The target was a TIGR02588 family protein from Cyanophyceae, or possibly one domain of it.

Target sequence: MAALILLGLVGLIFFDWQTNQNRPPAFAVAVSEAVRVTDGRYYVPFAITNTGGRIARMVQVTAELDIAGVDEETGEQQIDFLSGHETKAGSFVFTHDPQVGDLVVRVASYRLP

Starting nanobody, numbered sequentially rather than by an antibody scheme: QVQLQESGGGLVQAGGSLRLSCAASRSTFGISVVNWYRQPPGMQRELVATITSGGITNYADSVKGRFTISRDRARNTVYLQMNSLKPEDTGVYYCNAIYQSPDGSTIRIYWGQGTQVTVSS

Backbone model:
């Protein structure tokens, strides 16, 4: 009885571990509203988490800043490798204050190894 | 595509009340968070109050017990009721709305133009 229960628990843990590691990459993006201004530039910190189990490569994160009466500003950052459940951080740099317009940050693409 | 417009600011005596409104130009379905910020003269913007899509609210310590954030989904409007106003509450009040896609991969942040609140002593 006890041995069968233990084997069942180990099997459930192993199955859960296997299914979690096989999940394709999925991404959650966070943007800090604590904008730093240095030398006339606006720095917007962001973080990206791979909520899946499989590693992603060449993850492209884009930002688009739209201020009324001003040409759209865009930025791109590449994360070379982002392991399952890993979080990495970066910054976008703008010439205009992102707090006076609309900001979109998104994952544009990625590759598998 | 979503535009936010603040209203309800003005000049008020200390101890008075104001109700600010943040009206959205389109449905706020999918907006995960609406915040009120204020910018006192010569200072950086500071967070005042937050309301989530689930109705959870948070407040800065300096306004707890005096300010109340609420939402009217039918009118696509978020309110900030400000009671017992003090001169230090003076500033430009901004709302913002944060949309996050269901999979989390896209964030959109919208800001309003601001409304002036002046509290005289």
């Amino acid at each position: 009885m006890a041995a069968l229960i233990l084997l069942g628990l180990v099997g459930l843990i192993f199955f859960d571990w296997q299914t979690n590691q096989n999940r394709p990459p999925a991404f959650a993006v966070a943007v800090s509203e604590a904008v730093r201004v240095t030398d006339g530039r606006y720095y917007v910190p962001f973080a990206i988490t791979n909520t899946g189990g499989r590693i992603a490569r060449m993850v492209q994160v884009t930002a688009e800043l739209d201020i009324a009466g001003v040409d759209e500003e865009t930025g791109e950052q590449q994360i070379d490798f982002l392991s399952g459940h890993e979080t990495k951080a970066g910054s976008f740099v703008f010439t205009h204050d992102p707090q006076v317009g609309d900001l979109v940050v998104r994952v544009a693409s990625y590759r598998l190894p | 595509q979503v535009q936010l417009q603040e209203s309800g600011g003005g000049l008020v005596q200390a101890g008075g009340s104001l109700r600010l409104s943040c009206a959205a130009s389109r449905s706020t379905f999918g907006i995960s968070v609406v915040n009120w910020y204020r910018q006192p003269p010569g200072m950086q913007r500071e967070l005042v109050a937050t309301i989530t899509s689930g109705g959870i609210t948070n407040y800065a310590d300096s306004v707890k017990g005096r300010f109340t954030i609420s939402r009217d989904r039918a009118r696509n409007t978020v309110y900030l009721q400000m009671n017992s106003l003090k001169p230090e509450d003076t500033g430009v009040y901004y709302c913002n709305a944060i949309y996050q896609s269901p999979d989390g991969s896209t964030i959109r942040i919208y800001w309003g133009q601001g409304t002036q609140v002046t509290v005289s002593s």

Nothing here was measured: every structure and every effect on binding was predicted.

## Round 1: position 107

Threonine in place of Ile107, in the binder's CDR3 loop, ranked worse than the starting design, which remained the incumbent. Isoleucine had rested against target Val29, Ala30 and Val31 while its backbone hydrogen-bonded to that of target Val105. Threonine kept the backbone bond and the Val31 contact, but traded the other packing for a hydrogen bond to the Val29 backbone. A hydroxyl was probably poor compensation on this nonpolar patch.

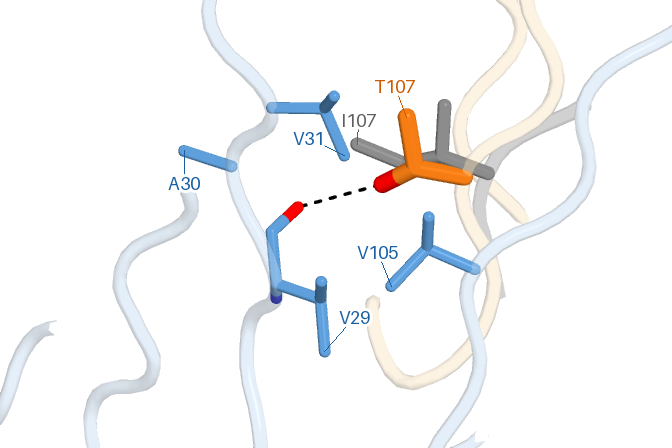
Threonine (orange) in place of binder Ile107 (gray), with target Val29, Ala30, Val31 and Val105 (blue). The close-ups each come from a single predicted structure, whose polar contacts are dashed; the text follows the consensus of the predictions, so the two can differ.

## Round 2: position 58

Lysine in place of Asn58, in CDR2, left predicted binding about the same and was not kept. Neither residue made a lasting contact with the target, which may explain why the added charge mattered so little.

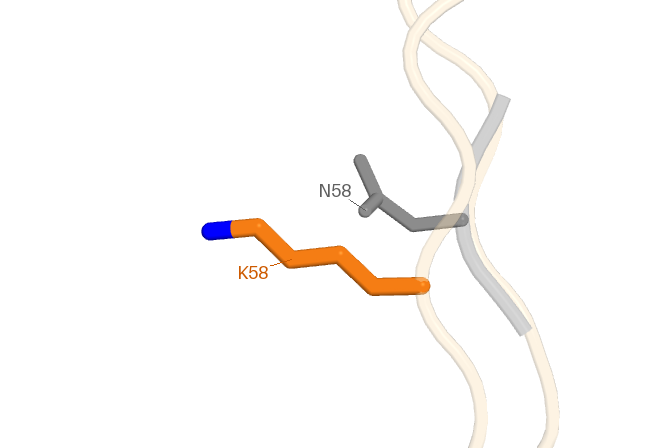
Lysine in place of binder Asn58, with no target residue near enough to show.

## Round 3: position 105

With isoleucine in place of Ser105, in CDR3, the nanobody was far less likely to bind, by the model. Serine had formed main-chain hydrogen bonds with target Phe27 and Val107 and nestled against the latter. The mutant could not be placed reliably on the target, but a bulky, branched side chain plausibly obstructed this close approach of the backbones.

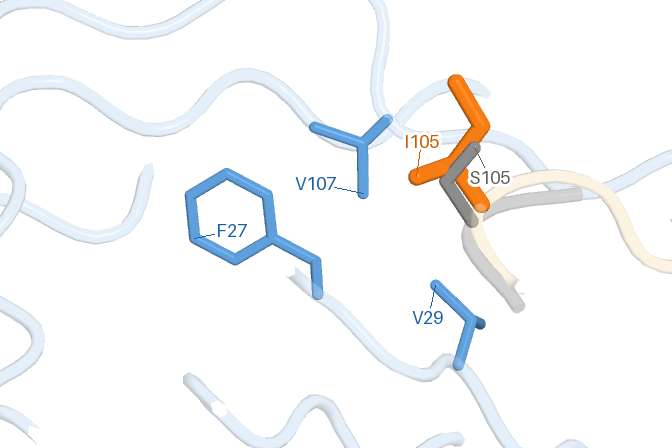
Isoleucine in place of binder Ser105, beside target Phe27, Val29 and Val107.

## Round 4: positions 104 and 109

Lysine in place of Gly104 and threonine in place of Ile109, both in CDR3, were together predicted to diminish binding sharply. Gly104 had paired with the backbone of target Val29, and Ile109 with that of target Leu103 while leaning on target Val31. No dependable complex emerged for the mutant. The loss of glycine's flexibility, of isoleucine's nonpolar bulk or of both could have been responsible.

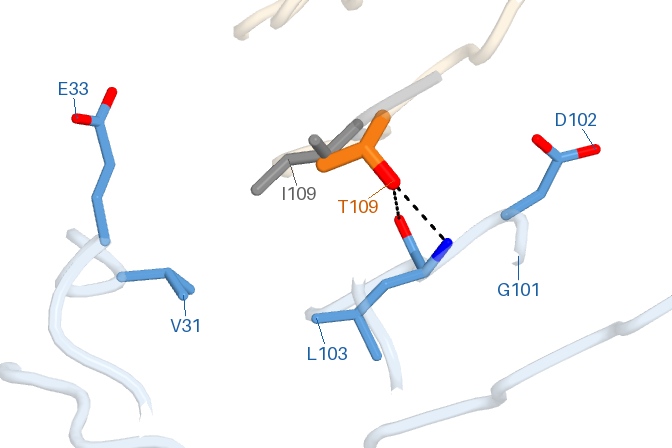
Threonine in place of binder Ile109, with nearby target residues including Val31, Glu33 and Leu103.

## Round 5: positions 104 and 106

A binder with methionine in place of Gly104 and arginine in place of Thr106 ranked far worse. Glycine had bonded to the main chain of target Val29 and threonine had lain against target Arg106, whereas the mutant's placement was uncertain. Repulsion between the arginines was a possible cause, although it could not be separated from the loss of glycine.

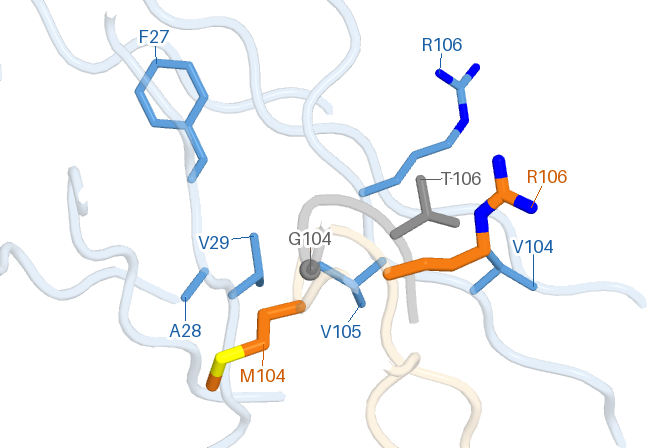
Methionine in place of binder Gly104 and arginine in place of Thr106, near target Phe27 to Val29 and Val104 to Arg106.

## Round 6: position 106

Phenylalanine in place of binder Thr106 made binding much less likely, by the model. Threonine's contact with target Arg106 gave way to an arrangement too uncertain to interpret. This position was therefore sensitive in its own right, perhaps because a rigid aromatic ring did not fit there.

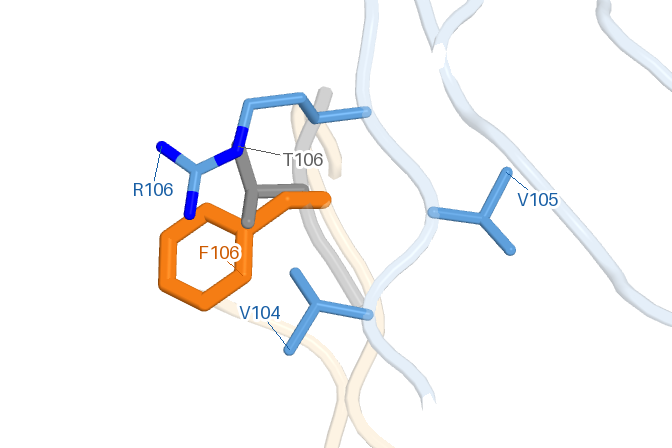
Phenylalanine in place of binder Thr106, with target Val104, Val105 and Arg106.

## Round 7: position 110

Arginine in place of Tyr110, in CDR3, ranked far below the incumbent. Tyrosine had sat against target Asp102, and although arginine can form a salt bridge with aspartate, the mutant had no convincing bound arrangement. A nearby opposite charge was apparently not enough to make up for tyrosine's nonpolar surface.

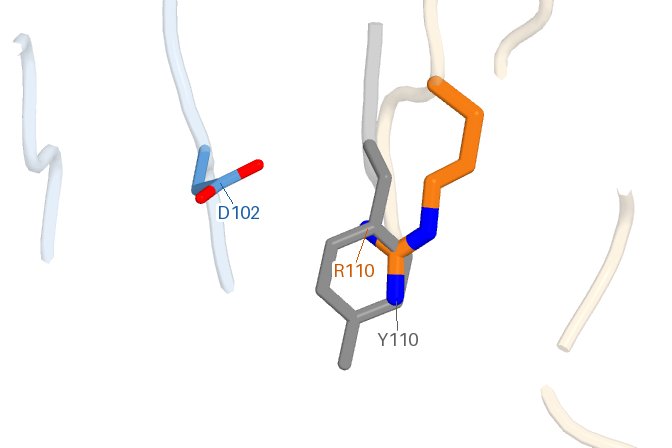
Arginine in place of binder Tyr110, beside target Asp102.

## Round 8: positions 32 and 107

Isoleucine in place of Ser32, in CDR1, combined with threonine in place of Ile107, was predicted to diminish binding. Binder position 32 had no consistent target contact before or after. Threonine again exchanged packing against target Val29 and Ala30 for a hydrogen bond to the Val29 backbone, and binder Tyr37 lost its hydrogen bond to target Glu33. Given round 1, threonine probably explained at least part of the decline.

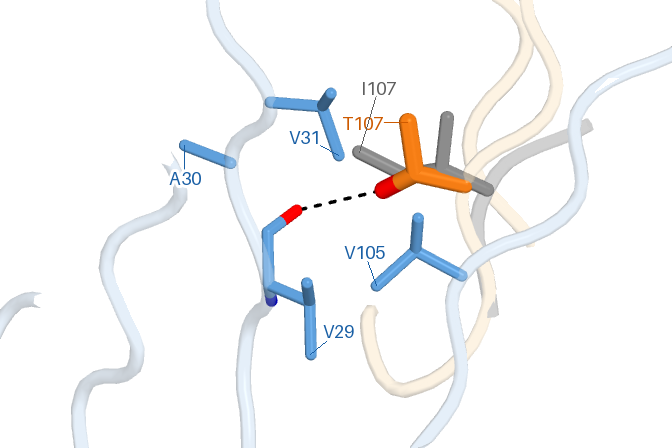
Threonine in place of binder Ile107, with target Val29, Ala30, Val31 and Val105.

## Round 9: position 107

The design ranked worse with tyrosine in place of binder Ile107. Tyrosine preserved the packing against target Val29, Ala30 and Val31 and the backbone bond to target Val105, and added a hydrogen bond to the Val31 main chain. These contacts did not explain the decline.

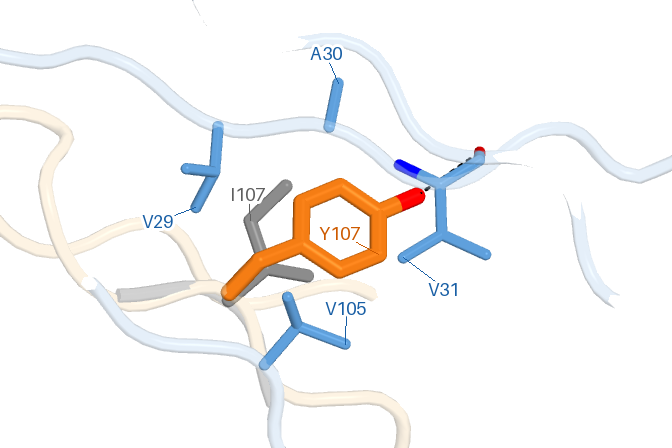
Tyrosine in place of binder Ile107, with target Val29, Ala30, Val31 and Val105.

## Round 10: position 109

By the model, asparagine in place of Ile109 left the nanobody far less likely to bind. Isoleucine had covered target Val31 and paired with the backbone of target Leu103, while the mutant could not be positioned with confidence. Asparagine is polar and less inclined to form strands, so it may have undermined both interactions.

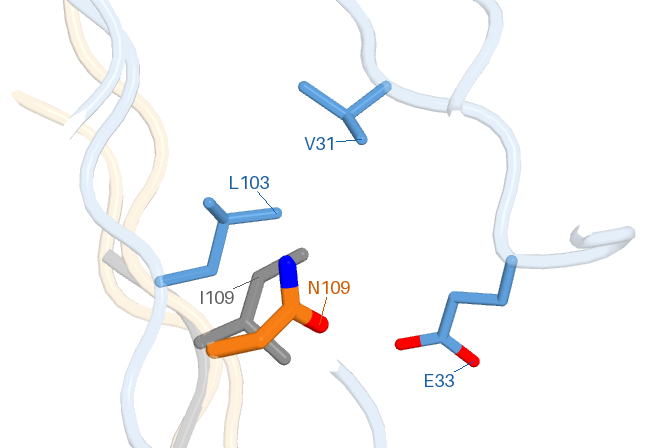
Asparagine in place of binder Ile109, overlaid on the incumbent's pose, with target Val31, Glu33 and Leu103.

## Round 11: position 107

Valine in place of binder Ile107 was predicted to boost binding, and this design became the incumbent. Valine gave up the contact with target Ala30 but kept the packing against Val29 and Val31 and the backbone bond to Val105. Alongside the threonine and tyrosine results, this suggested a preference for a compact, wholly nonpolar side chain.

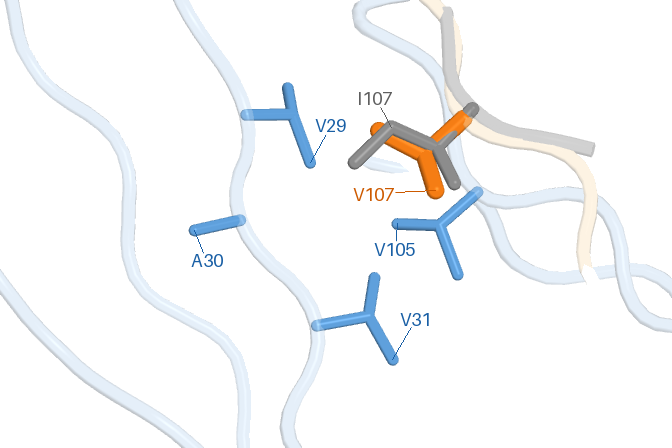
Valine in place of binder Ile107, with target Val29, Ala30, Val31 and Val105.

## Round 12: position 110

Leucine in place of binder Tyr110 ranked better and was carried forward with Val107. In the incumbent, tyrosine had only grazed target Gly101 and Asp102, whereas leucine settled against Asp102. Binder Gln3 also reached Asp102, and binder Trp111 gained a main-chain hydrogen bond with target Gly101. A smaller, uncharged side chain may have let this end of CDR3 sit closer.

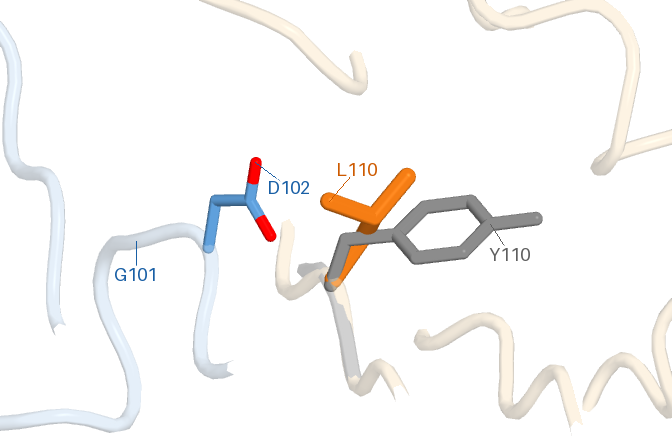
Leucine in place of binder Tyr110, beside target Gly101 and Asp102.

## Round 13: positions 35 and 105

Serine in place of Asn35, in CDR1, and isoleucine in place of Ser105 were jointly predicted to diminish binding greatly. Asn35 had only brushed target Glu33, while Ser105 had paired with the backbones of target Phe27 and Val107. The mutant gave no trustworthy complex. Isoleucine alone had done similar damage in round 3, making it the likelier cause.

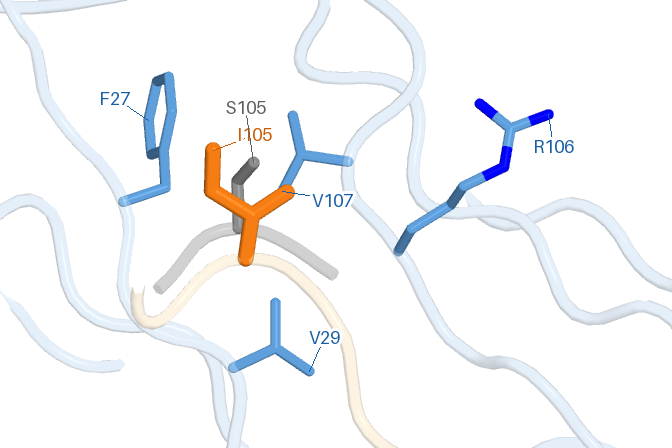
Isoleucine in place of binder Ser105, with target Phe27, Val29, Arg106 and Val107.

## Round 14: positions 96 and 98

With serine in place of Asn96 and valine in place of Ile98, both in CDR3, the nanobody was more likely to bind, by the model, and both mutations were kept. Serine preserved the hydrogen bond to target Glu33, and valine pressed against that residue, which isoleucine had scarcely reached. Glu33 also gained a hydrogen bond from binder Asn35 and packing from binder Ile109. The shorter side chains may have made room for the glutamate, though neither was tested alone.

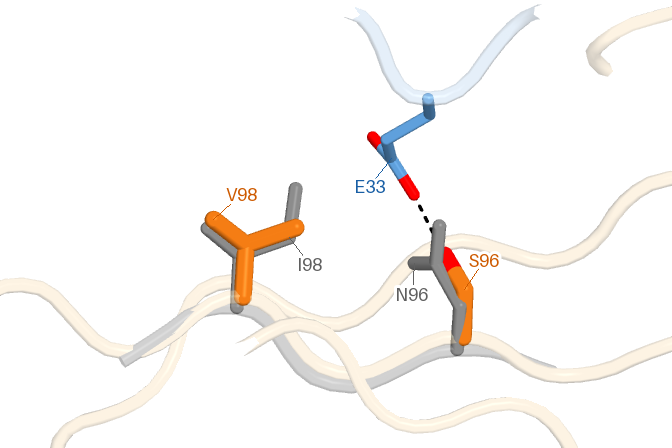
Serine in place of binder Asn96 and valine in place of Ile98, with target Glu33.

## Round 15: position 106

Glutamine in place of binder Thr106 ranked about level with the incumbent, so threonine stayed. Glutamine maintained the contact with target Arg106 and added one with target Val104, to no evident benefit. A flexible, neutral polar side chain seemed acceptable where phenylalanine had not been.

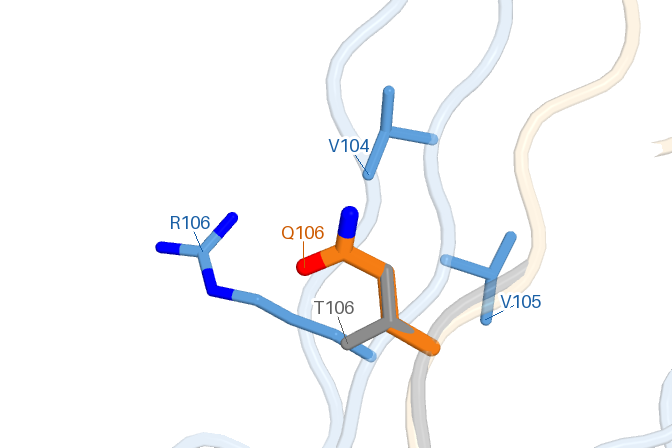
Glutamine in place of binder Thr106, with target Val104, Val105 and Arg106.

## Round 16: position 107

Proline in place of binder Val107 ranked far worse. Valine had fitted against target Val29 and Val31 and paired with the backbone of target Val105, but no reliable placement was found for the mutant. Proline lacks an amide hydrogen and constrains the main chain, so it probably disrupted that pairing.

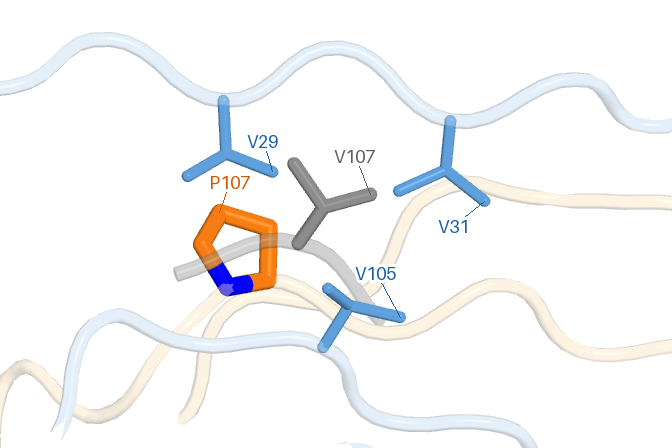
Proline in place of binder Val107, overlaid on the incumbent's pose, with target Val29, Val31 and Val105.

## The resulting design

The best design came from round 14 and ranked far better than the start, with a confidently predicted interface. Its mutated residues were Ser96, Val98, Val107 and Leu110.

Final sequence: QVQLQESGGGLVQAGGSLRLSCAASRSTFGISVVNWYRQPPGMQRELVATITSGGITNYADSVKGRFTISRDRARNTVYLQMNSLKPEDTGVYYCSAVYQSPDGSTVRILWGQGTQVTVSS

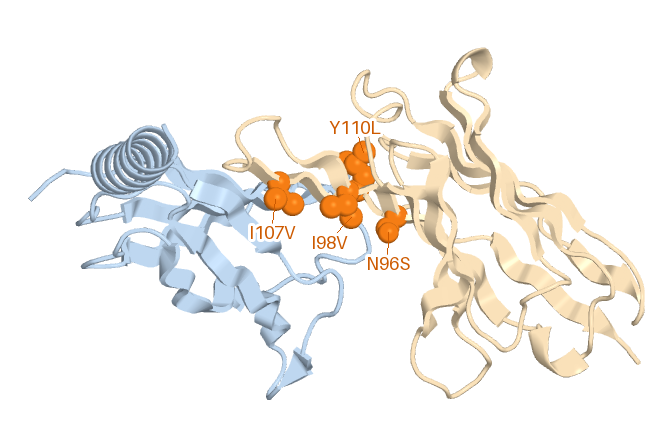
The final complex, with the target in pale blue, the binder in pale orange and the side chains changed from the start as orange spheres.

The predictions favored a binder whose CDR3 paired with the target like an extra strand. Binder Gly104, Ser105, Val107 and Ile109 supplied the backbone hydrogen bonds, extended by framework Trp111. Nonpolar, branched side chains were preferred along this stretch: valine at 107 against target Val29 and Val31, isoleucine at 109 against target Val31, and leucine at 110 against target Asp102. Neutral polar threonine or glutamine suited binder position 106.

The target's acidic residues provided further anchors in the best design. Glu33 accepted hydrogen bonds from binder Asn35, Tyr37 and Ser96, with compact Val98 alongside, and Asp102 formed salt bridges with binder Arg26 and Arg108.

In the binder, the predictions disfavored isoleucine at 105, phenylalanine at 106, asparagine at 109 and arginine at 110, as well as threonine, tyrosine or proline at 107. They also leaned toward keeping Gly104, although it was only ever replaced alongside another mutation.